A nanobody against a Microbacteriaceae TIR domain protein

The starting design was a 113-residue nanobody, modelled against a mostly helical surface of a TIR domain-containing protein from Microbacteriaceae.

The target sequence was: MTKHIFLSFVEEDLALVRLFRGQAKNKKSALEFDDYSVKEPYNSTNATYIRSQISAKIRAASVTIVLIGDDTHKSEWVEWEIAKSVELGNKVIGVRLKAGVITPAALTNVRARVIGWDIDAIVLAIG

The starting nanobody was: DVQLQASGGGSVQAGGSLRLSCVASQNLDDFFAMGWYRQVPGSQRERVALIIDGLTLYAGSVEGRFTISRDNAKNSIYLQMNNLKPEDSAVYYCRARGLKPYWGQGTQVTVSS

Folding the sequences together gives this model.
Amino acid sequence: MTKHIFLSFVEEDLALVRLFRGQAKNKKSALEFDDYSVKEPYNSTNATYIRSQISAKIRAASVTIVLIGDDTHKSEWVEWEIAKSVELGNKVIGVRLKAGVITPAALTNVRARVIGWDIDAIVLAIG
Amino acid sequence: DVQLQASGGGSVQAGGSLRLSCVASQNLDDFFAMGWYRQVPGSQRERVALIIDGLTLYAGSVEGRFTISRDNAKNSIYLQMNNLKPEDSAVYYCRARGLKPYWGQGTQVTVSS
């Protein structure tokens, strides 16, 4: 069964995120990822519009995966995406992109599983 | 342009309490994240407490002792700091995040043994 995944990550990790997505595609996994989150500023107004766009993508998914690099724990957008994902009923897990990363406090607060970068294990963890 | 005015710092003995206040120049609903950070000389600012859409998050070193809250009518966020320790001595900054981040000026907290 195909799972629709919202990926939450920071722009600093984009190269690793592309590798992660490519690895999942190469394994022909049942993971179907949305487009990347829109985080570019809209000049006119506003975080409200950006939040509405991201909320729609989260609502369309059943699982949120937070890809954790060196800077992910500092990102208010990532932590907001975690909070919104729980509010909207998604299963939330964290995936470490490298050793030694700091888990975002919002993941710990919601008691989300945090696992390593292993596509087969990730597919099993999301069910 | 958003302005944040922090206040409420001071000197207290260990075990004491302080309440920090931060007043924003506009409605708090314009921000999706609001919080308090602290900095000792020579170190980076560290996050102490954060509100995101009703979720509150705390640094482990202050959990159970500090409480962040907001009052939309007063455009204000607060940090209630109880059972203060000398390690809590720092300059405290409020921060609000909308499209971009905004910082208040710091308020000094000094805790003596």

Residues are numbered sequentially along each chain, not by an antibody scheme. All structures and binding effects here were computed, and none was measured.

The nanobody's CDR1 placed F32 among the target's A47, R51, E76, W77 and W80. CDR2 lay along the target's E79, W80 and A83 and reached across to A105, A106 and N109. From CDR3, R95 and R97 formed salt bridges with target E76, while framework R47 paired with target E79. Each variant was compared with the best design up to that point, the parent sequence.

We begin with F31Q and L57R. F31 had grazed target R51, and L57 had packed against target A105, A106 and N109. This binder was predicted to bind far more weakly than the parent and had no reliable pose. A long, charged arginine may suit the alanine patch poorly, but the substitutions were not separated.

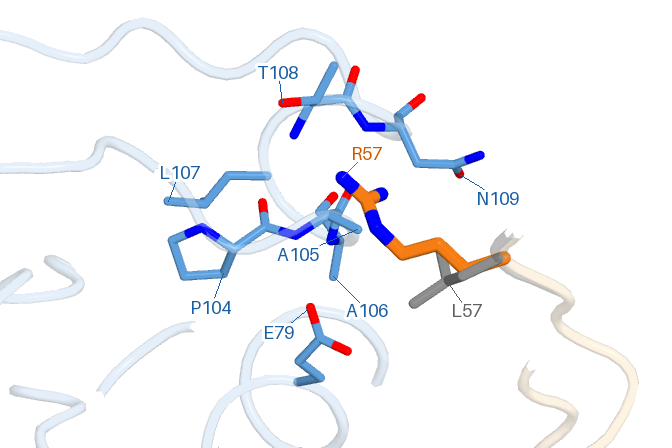
L57R laid onto the parent's pose near target A105, A106 and N109, with the old side chain gray, the new one orange and target residues blue. Dashes in these pictures mark polar contacts in a single prediction; only those that persist from model to model count as bonds in the text.

G98M changed a CDR3 glycine that lightly touched target A47 and W77. Versus the parent, the variant was predicted to be a much weaker binder. It could not be placed with confidence, perhaps because methionine needed more room than the loop had.

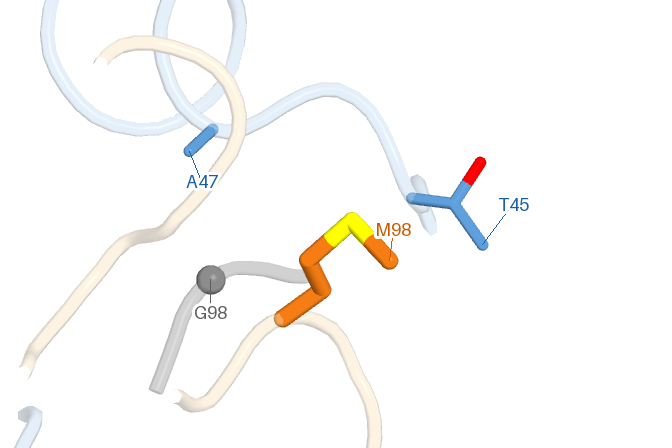
G98M with target T45 and A47.

F32L and R97D altered the phenylalanine beside target W77 and W80 and an arginine paired with target E76. Once both were in the sequence, predicted affinity was far lower. No dependable pose emerged. Leucine gave up an aromatic face and aspartate put like charge near the glutamate, so either could have been responsible.

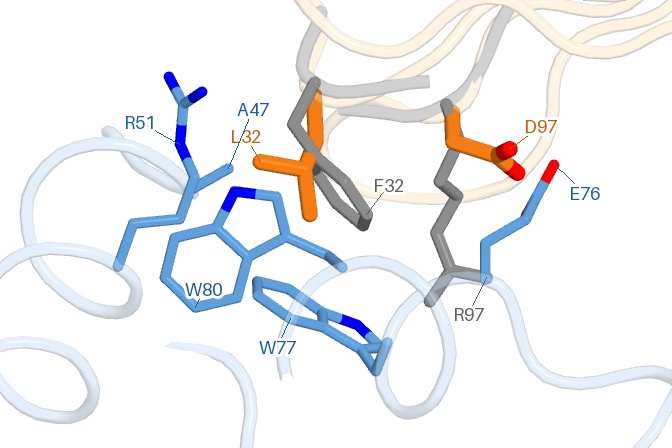
F32L and R97D laid onto the parent's pose near target R51, E76, W77 and W80.

In CDR2, L55 rested on target A83 and T56 brushed target N109. As for L55N with T56L, the binder ended up binding worse in the model, with an uncertain pose. Losing a nonpolar contact on the alanine was one plausible cause.

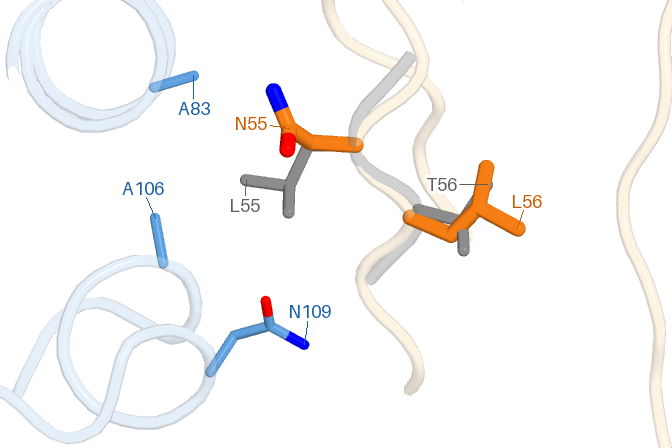
L55N and T56L laid onto the parent's pose near target A83, A106 and N109.

F32E and L57V changed the residues packed on the target's tryptophans and on its A105 patch, respectively. Predicted affinity was far below the parent's, and the binding pose was unresolved. An acid beside target E76 and a shorter reach toward the alanines could both have hurt.

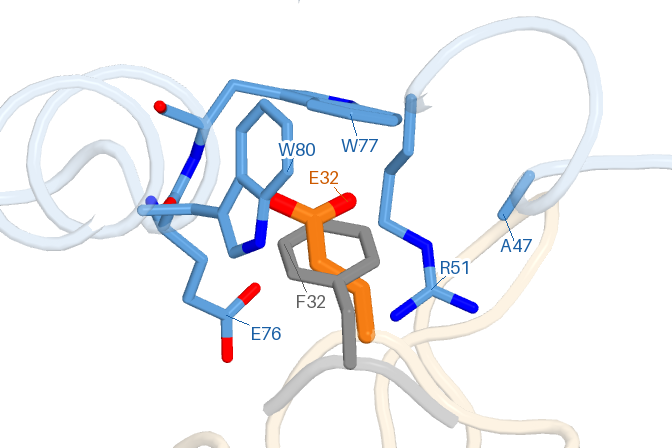
F32E laid onto the parent's pose near target R51, E76, W77 and W80.

T56N and L99I replaced two marginal contacts, T56 with target N109 and L99 with target N46, A47 and I50. When they were introduced, the modelled complex was tighter. N56 still only brushed its neighbor, but I99 packed along target S44 through A47, and the binder's I52 gained target E76. Isoleucine's branched shape may have fitted that loop better, although neither substitution was tested alone. Both were carried forward.

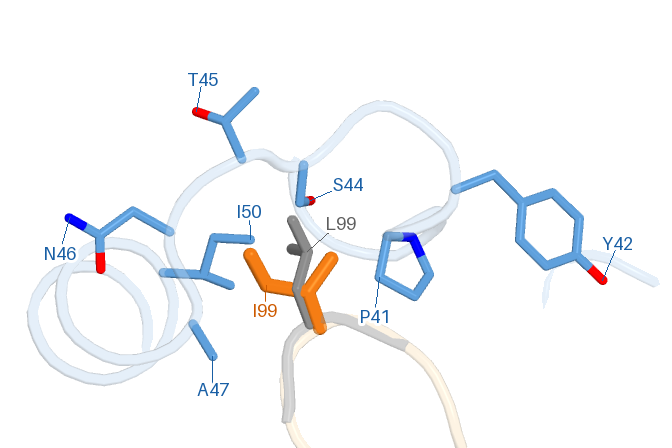
L99I with target S44, T45, N46 and A47.

R95S and R97M replaced both arginines paired with target E76. The resulting binder was computed to bind far more weakly than the new parent. It lacked a credible pose, consistent with that glutamate needing a positive partner.

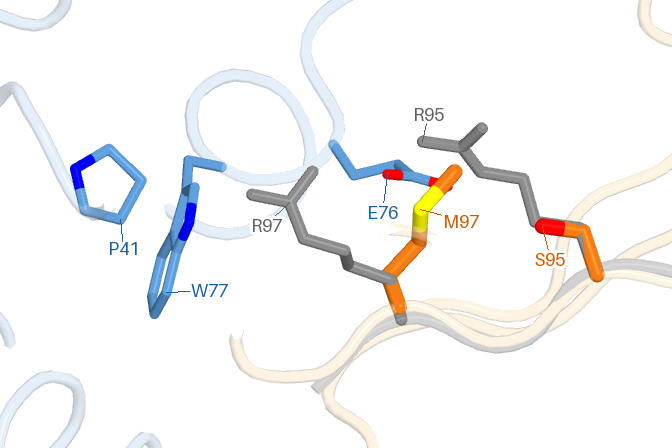
R95S and R97M laid onto the parent's pose near target E76 and W77.

Next came L55F and I99L, at the contacts with target A83 and the S44 to A47 stretch. Versus the parent, this was predicted to be about as good a binder, and it was not kept. F55 spread over target A83, V86, A106 and V110, L99 touched target S44, A47 and I50, and I52 lost target E76. Gains and losses may have cancelled.

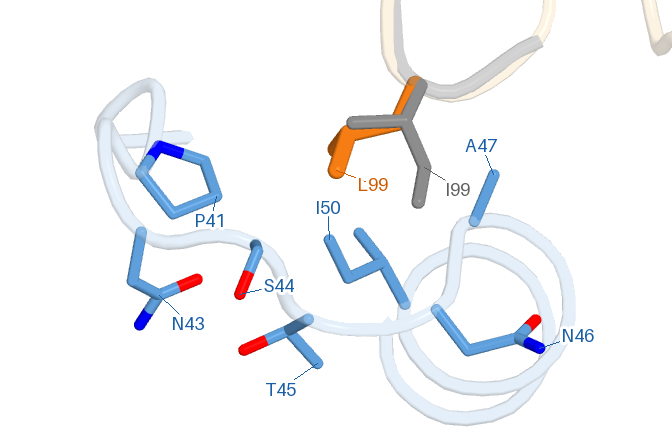
I99L with target S44, A47 and I50.

I52L and G98L changed the isoleucine packed on target E76, E79 and W80 and the glycine near target A47. With these in the sequence, expected affinity was far lower and no pose was convincing. Bulk at 98 was a suspect, as with methionine, though the reshaping at 52 could have contributed.

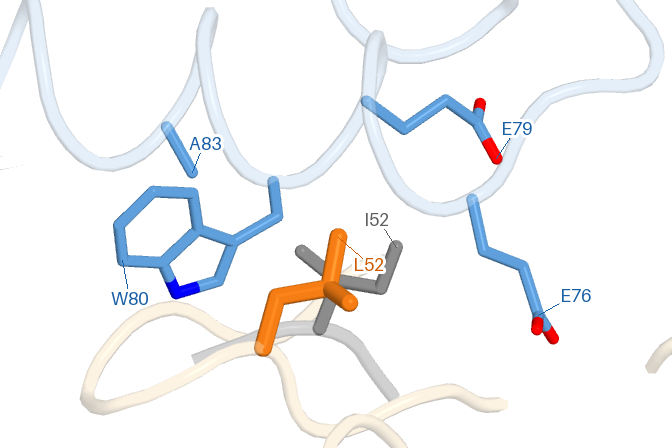
I52L with target E76, E79, W80 and A83.

F32Y added a hydroxyl to the ring packed against target R51, E76, W77 and W80. The binder ended up binding much worse in the prediction, without a trustworthy pose. This substitution stood alone, so the site apparently had little tolerance for even a small polar extension of the ring.

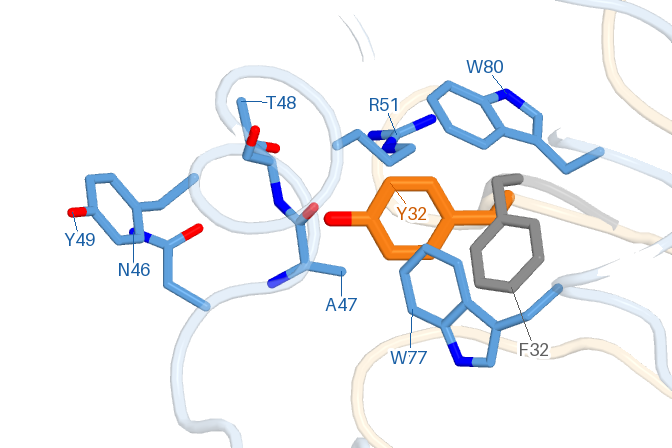
F32Y laid onto the parent's pose near target R51, W77 and W80.

D53A came with R97D. D53, originally paired with target R51, now bridged to target K84 and sat near the like-charged E87, while R97 still paired with target E76. Computed affinity was far below the parent's, and the pose was indeterminate. Both variants carrying R97D had fared this way, making charge reversal the likelier culprit.

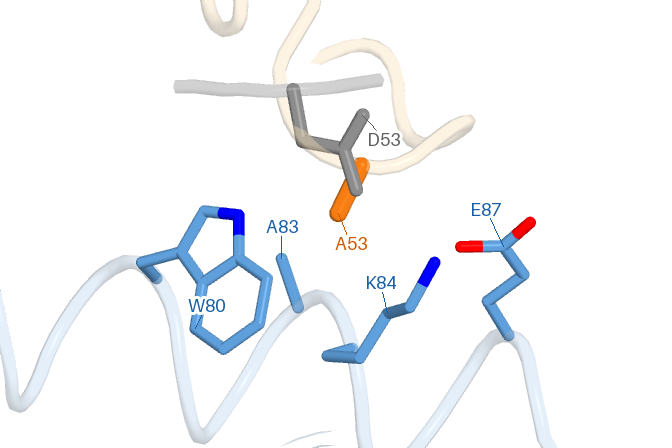
D53A with target W80, A83, K84 and E87.

G54I put a side chain on a CDR2 position with no steady target contact. When it was introduced, the predicted complex was much tighter. I54 packed on target V86 and E87, D53 settled against target A83 and K84, and D29 gained a backbone hydrogen bond to target R51. The isoleucine probably covered unused helix surface, including the nonpolar stem of the glutamate. It joined the parent sequence.

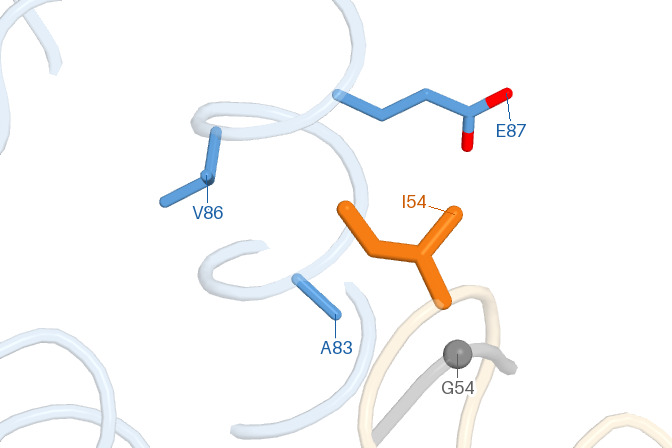
G54I with target A83, V86 and E87.

R97Q neutralized an arginine that both packed on and paired with target E76. This binder was predicted to bind more weakly than the parent. Q97 kept the packing but lost the salt bridge, while F32 lost target E76 and L57 lost target A105. New polar contacts, including Y37 and R47 to target E76, apparently did not compensate. The charge at 97 seemed to matter.

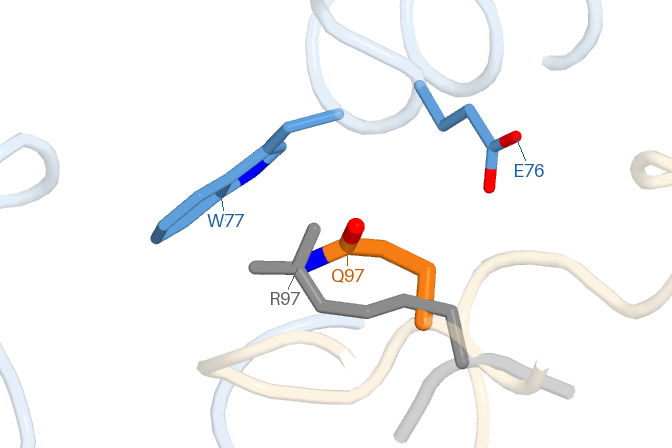
R97Q with target E76 and W77.

P101E changed a CDR3 residue with no consistent target contact. Versus the parent, it was predicted to be a roughly equal binder, and it was set aside. E101 also stayed clear of the target, which probably explained the indifference despite some shifted contacts elsewhere.

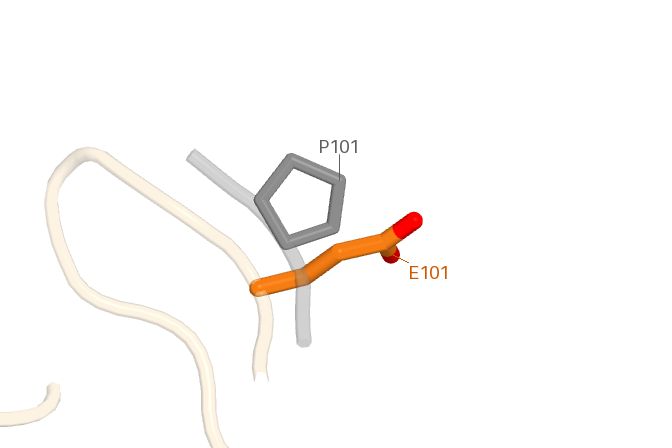
P101E, with no target residue close enough to be drawn.

D53G and I99L changed the aspartate beside target A83, K84 and E87 and the isoleucine on target T45, N46 and A47. With both in place, predicted affinity was essentially unchanged, and the parent stayed. G53 only skimmed target W80 and A83, and L99 packed on target S44 and T45. The salt bridge to K84 looked dispensable, perhaps because repulsion from E87 disappeared with it.

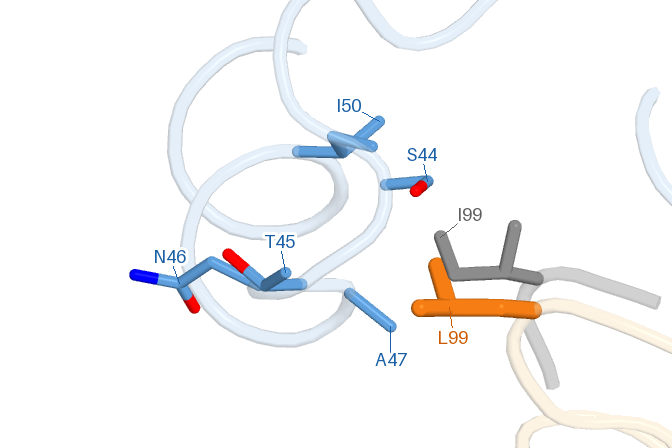
I99L with target S44, T45 and A47.

I52Y and I99A replaced the isoleucines on target E79 and W80 and on target T45 to A47. The binder ended up binding far worse in the model. Y52 packed on target E76, E79 and W80 and hydrogen-bonded to E79, but A99 kept only target T45, and D53 shifted from target K84 toward R51. The large ring may have displaced CDR2, or alanine may have left the target loop too bare. The new hydrogen bond did not save the pair.

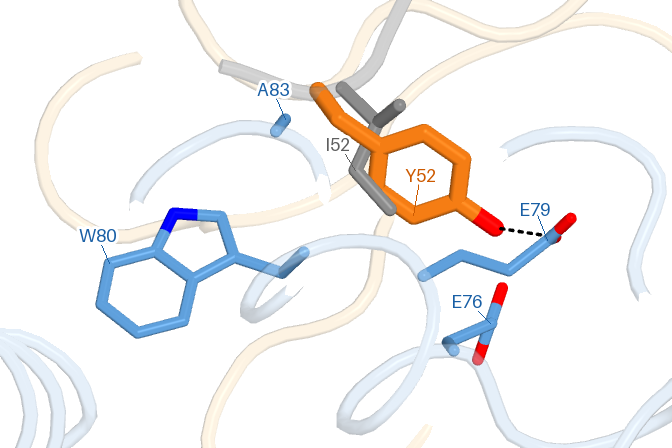
I52Y with target E76, E79, W80 and A83.

G98A added a methyl group to the glycine grazing target A47. Predicted affinity was similar to the parent's, so it was not adopted. A98 lightly touched target A47 and W77, and L55 gained target A106. There appeared to be room for alanine where methionine had been too large.

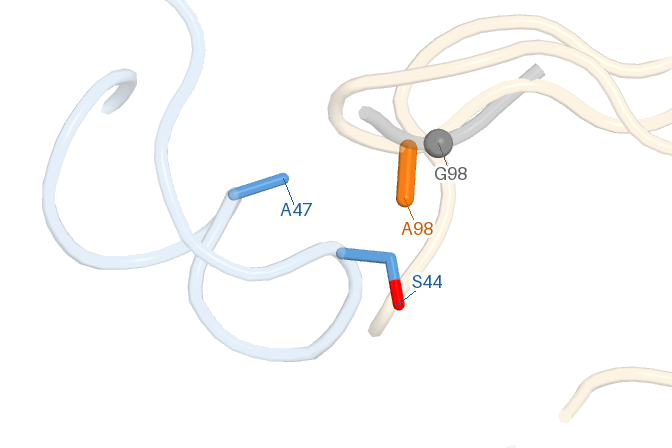
G98A with target S44 and A47.

D53G was then combined with G98A, changing the aspartate between target K84 and E87 and the glycine near target A47. When both were introduced, the computed complex was tighter. G53 skimmed target W80 and A83, A98 brushed target A47 and W77, and some packing on target E76 and N46 was lost, so the contacts did not explain the gain. G98A had been neutral alone, as had D53G alongside I99L. The pair was carried forward together.

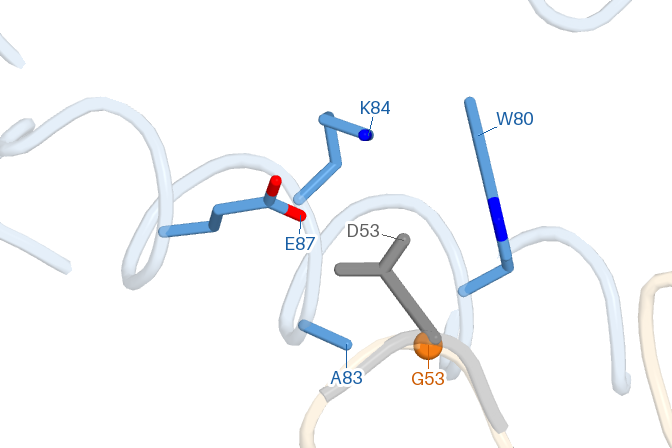
D53G with target W80, A83, K84 and E87.

F31Q and I99Q changed the ring grazing target R51 and the isoleucine packed on target T45 and A47. This binder was predicted to bind more weakly than the parent. Q31 still grazed target R51, and Q99 touched target T45 and hydrogen-bonded to the backbone of S44, but left A47. D29 also lost its bond to target R51. Trading nonpolar packing for a surface hydrogen bond may have been unfavorable, though F31Q could have shared the blame.

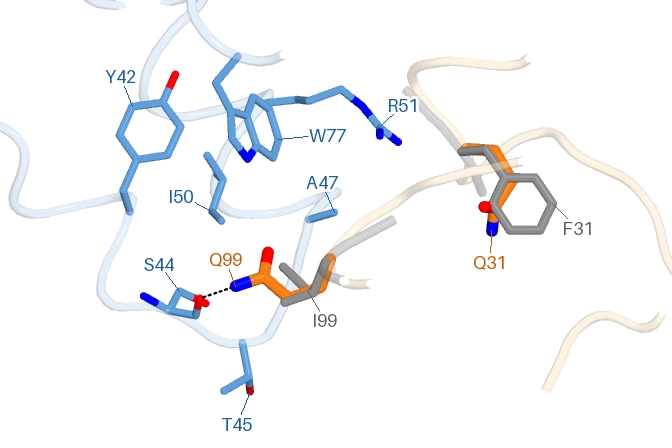
F31Q and I99Q with target S44, T45, A47 and R51.

The best design overall carried D53G, G54I, T56N, G98A and L99I. It had a confidently modelled interface and was predicted to bind far better than the start.

Its sequence was: DVQLQASGGGSVQAGGSLRLSCVASQNLDDFFAMGWYRQVPGSQRERVALIIGILNLYAGSVEGRFTISRDNAKNSIYLQMNNLKPEDSAVYYCRARAIKPYWGQGTQVTVSS

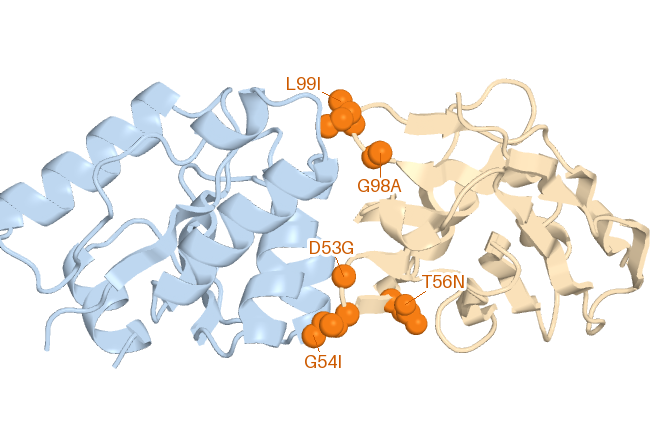
The final complex, with the target pale blue, the binder pale orange and side chains differing from the start as orange spheres.

For this target, the predictions favored phenylalanine at binder position 32, against target R51, W77 and W80, and positive charge facing the target's acids, with R95 and R97 on E76 and R47 on E79. They favored an aliphatic CDR2 surface, with I52 on target W80, L55 and L57 on the alanine-rich patch, and especially I54 on target V86 and E87. Isoleucine at 99 suited target T45 and A47, and glycine at 53 helped when paired with alanine at 98. The clearest things to avoid were tyrosine at 32, a bulky residue at 98 and loss of the charge at 97. Replacing I52 or L57, or putting alanine or glutamine at 99, also fared poorly, though only in combination with other substitutions.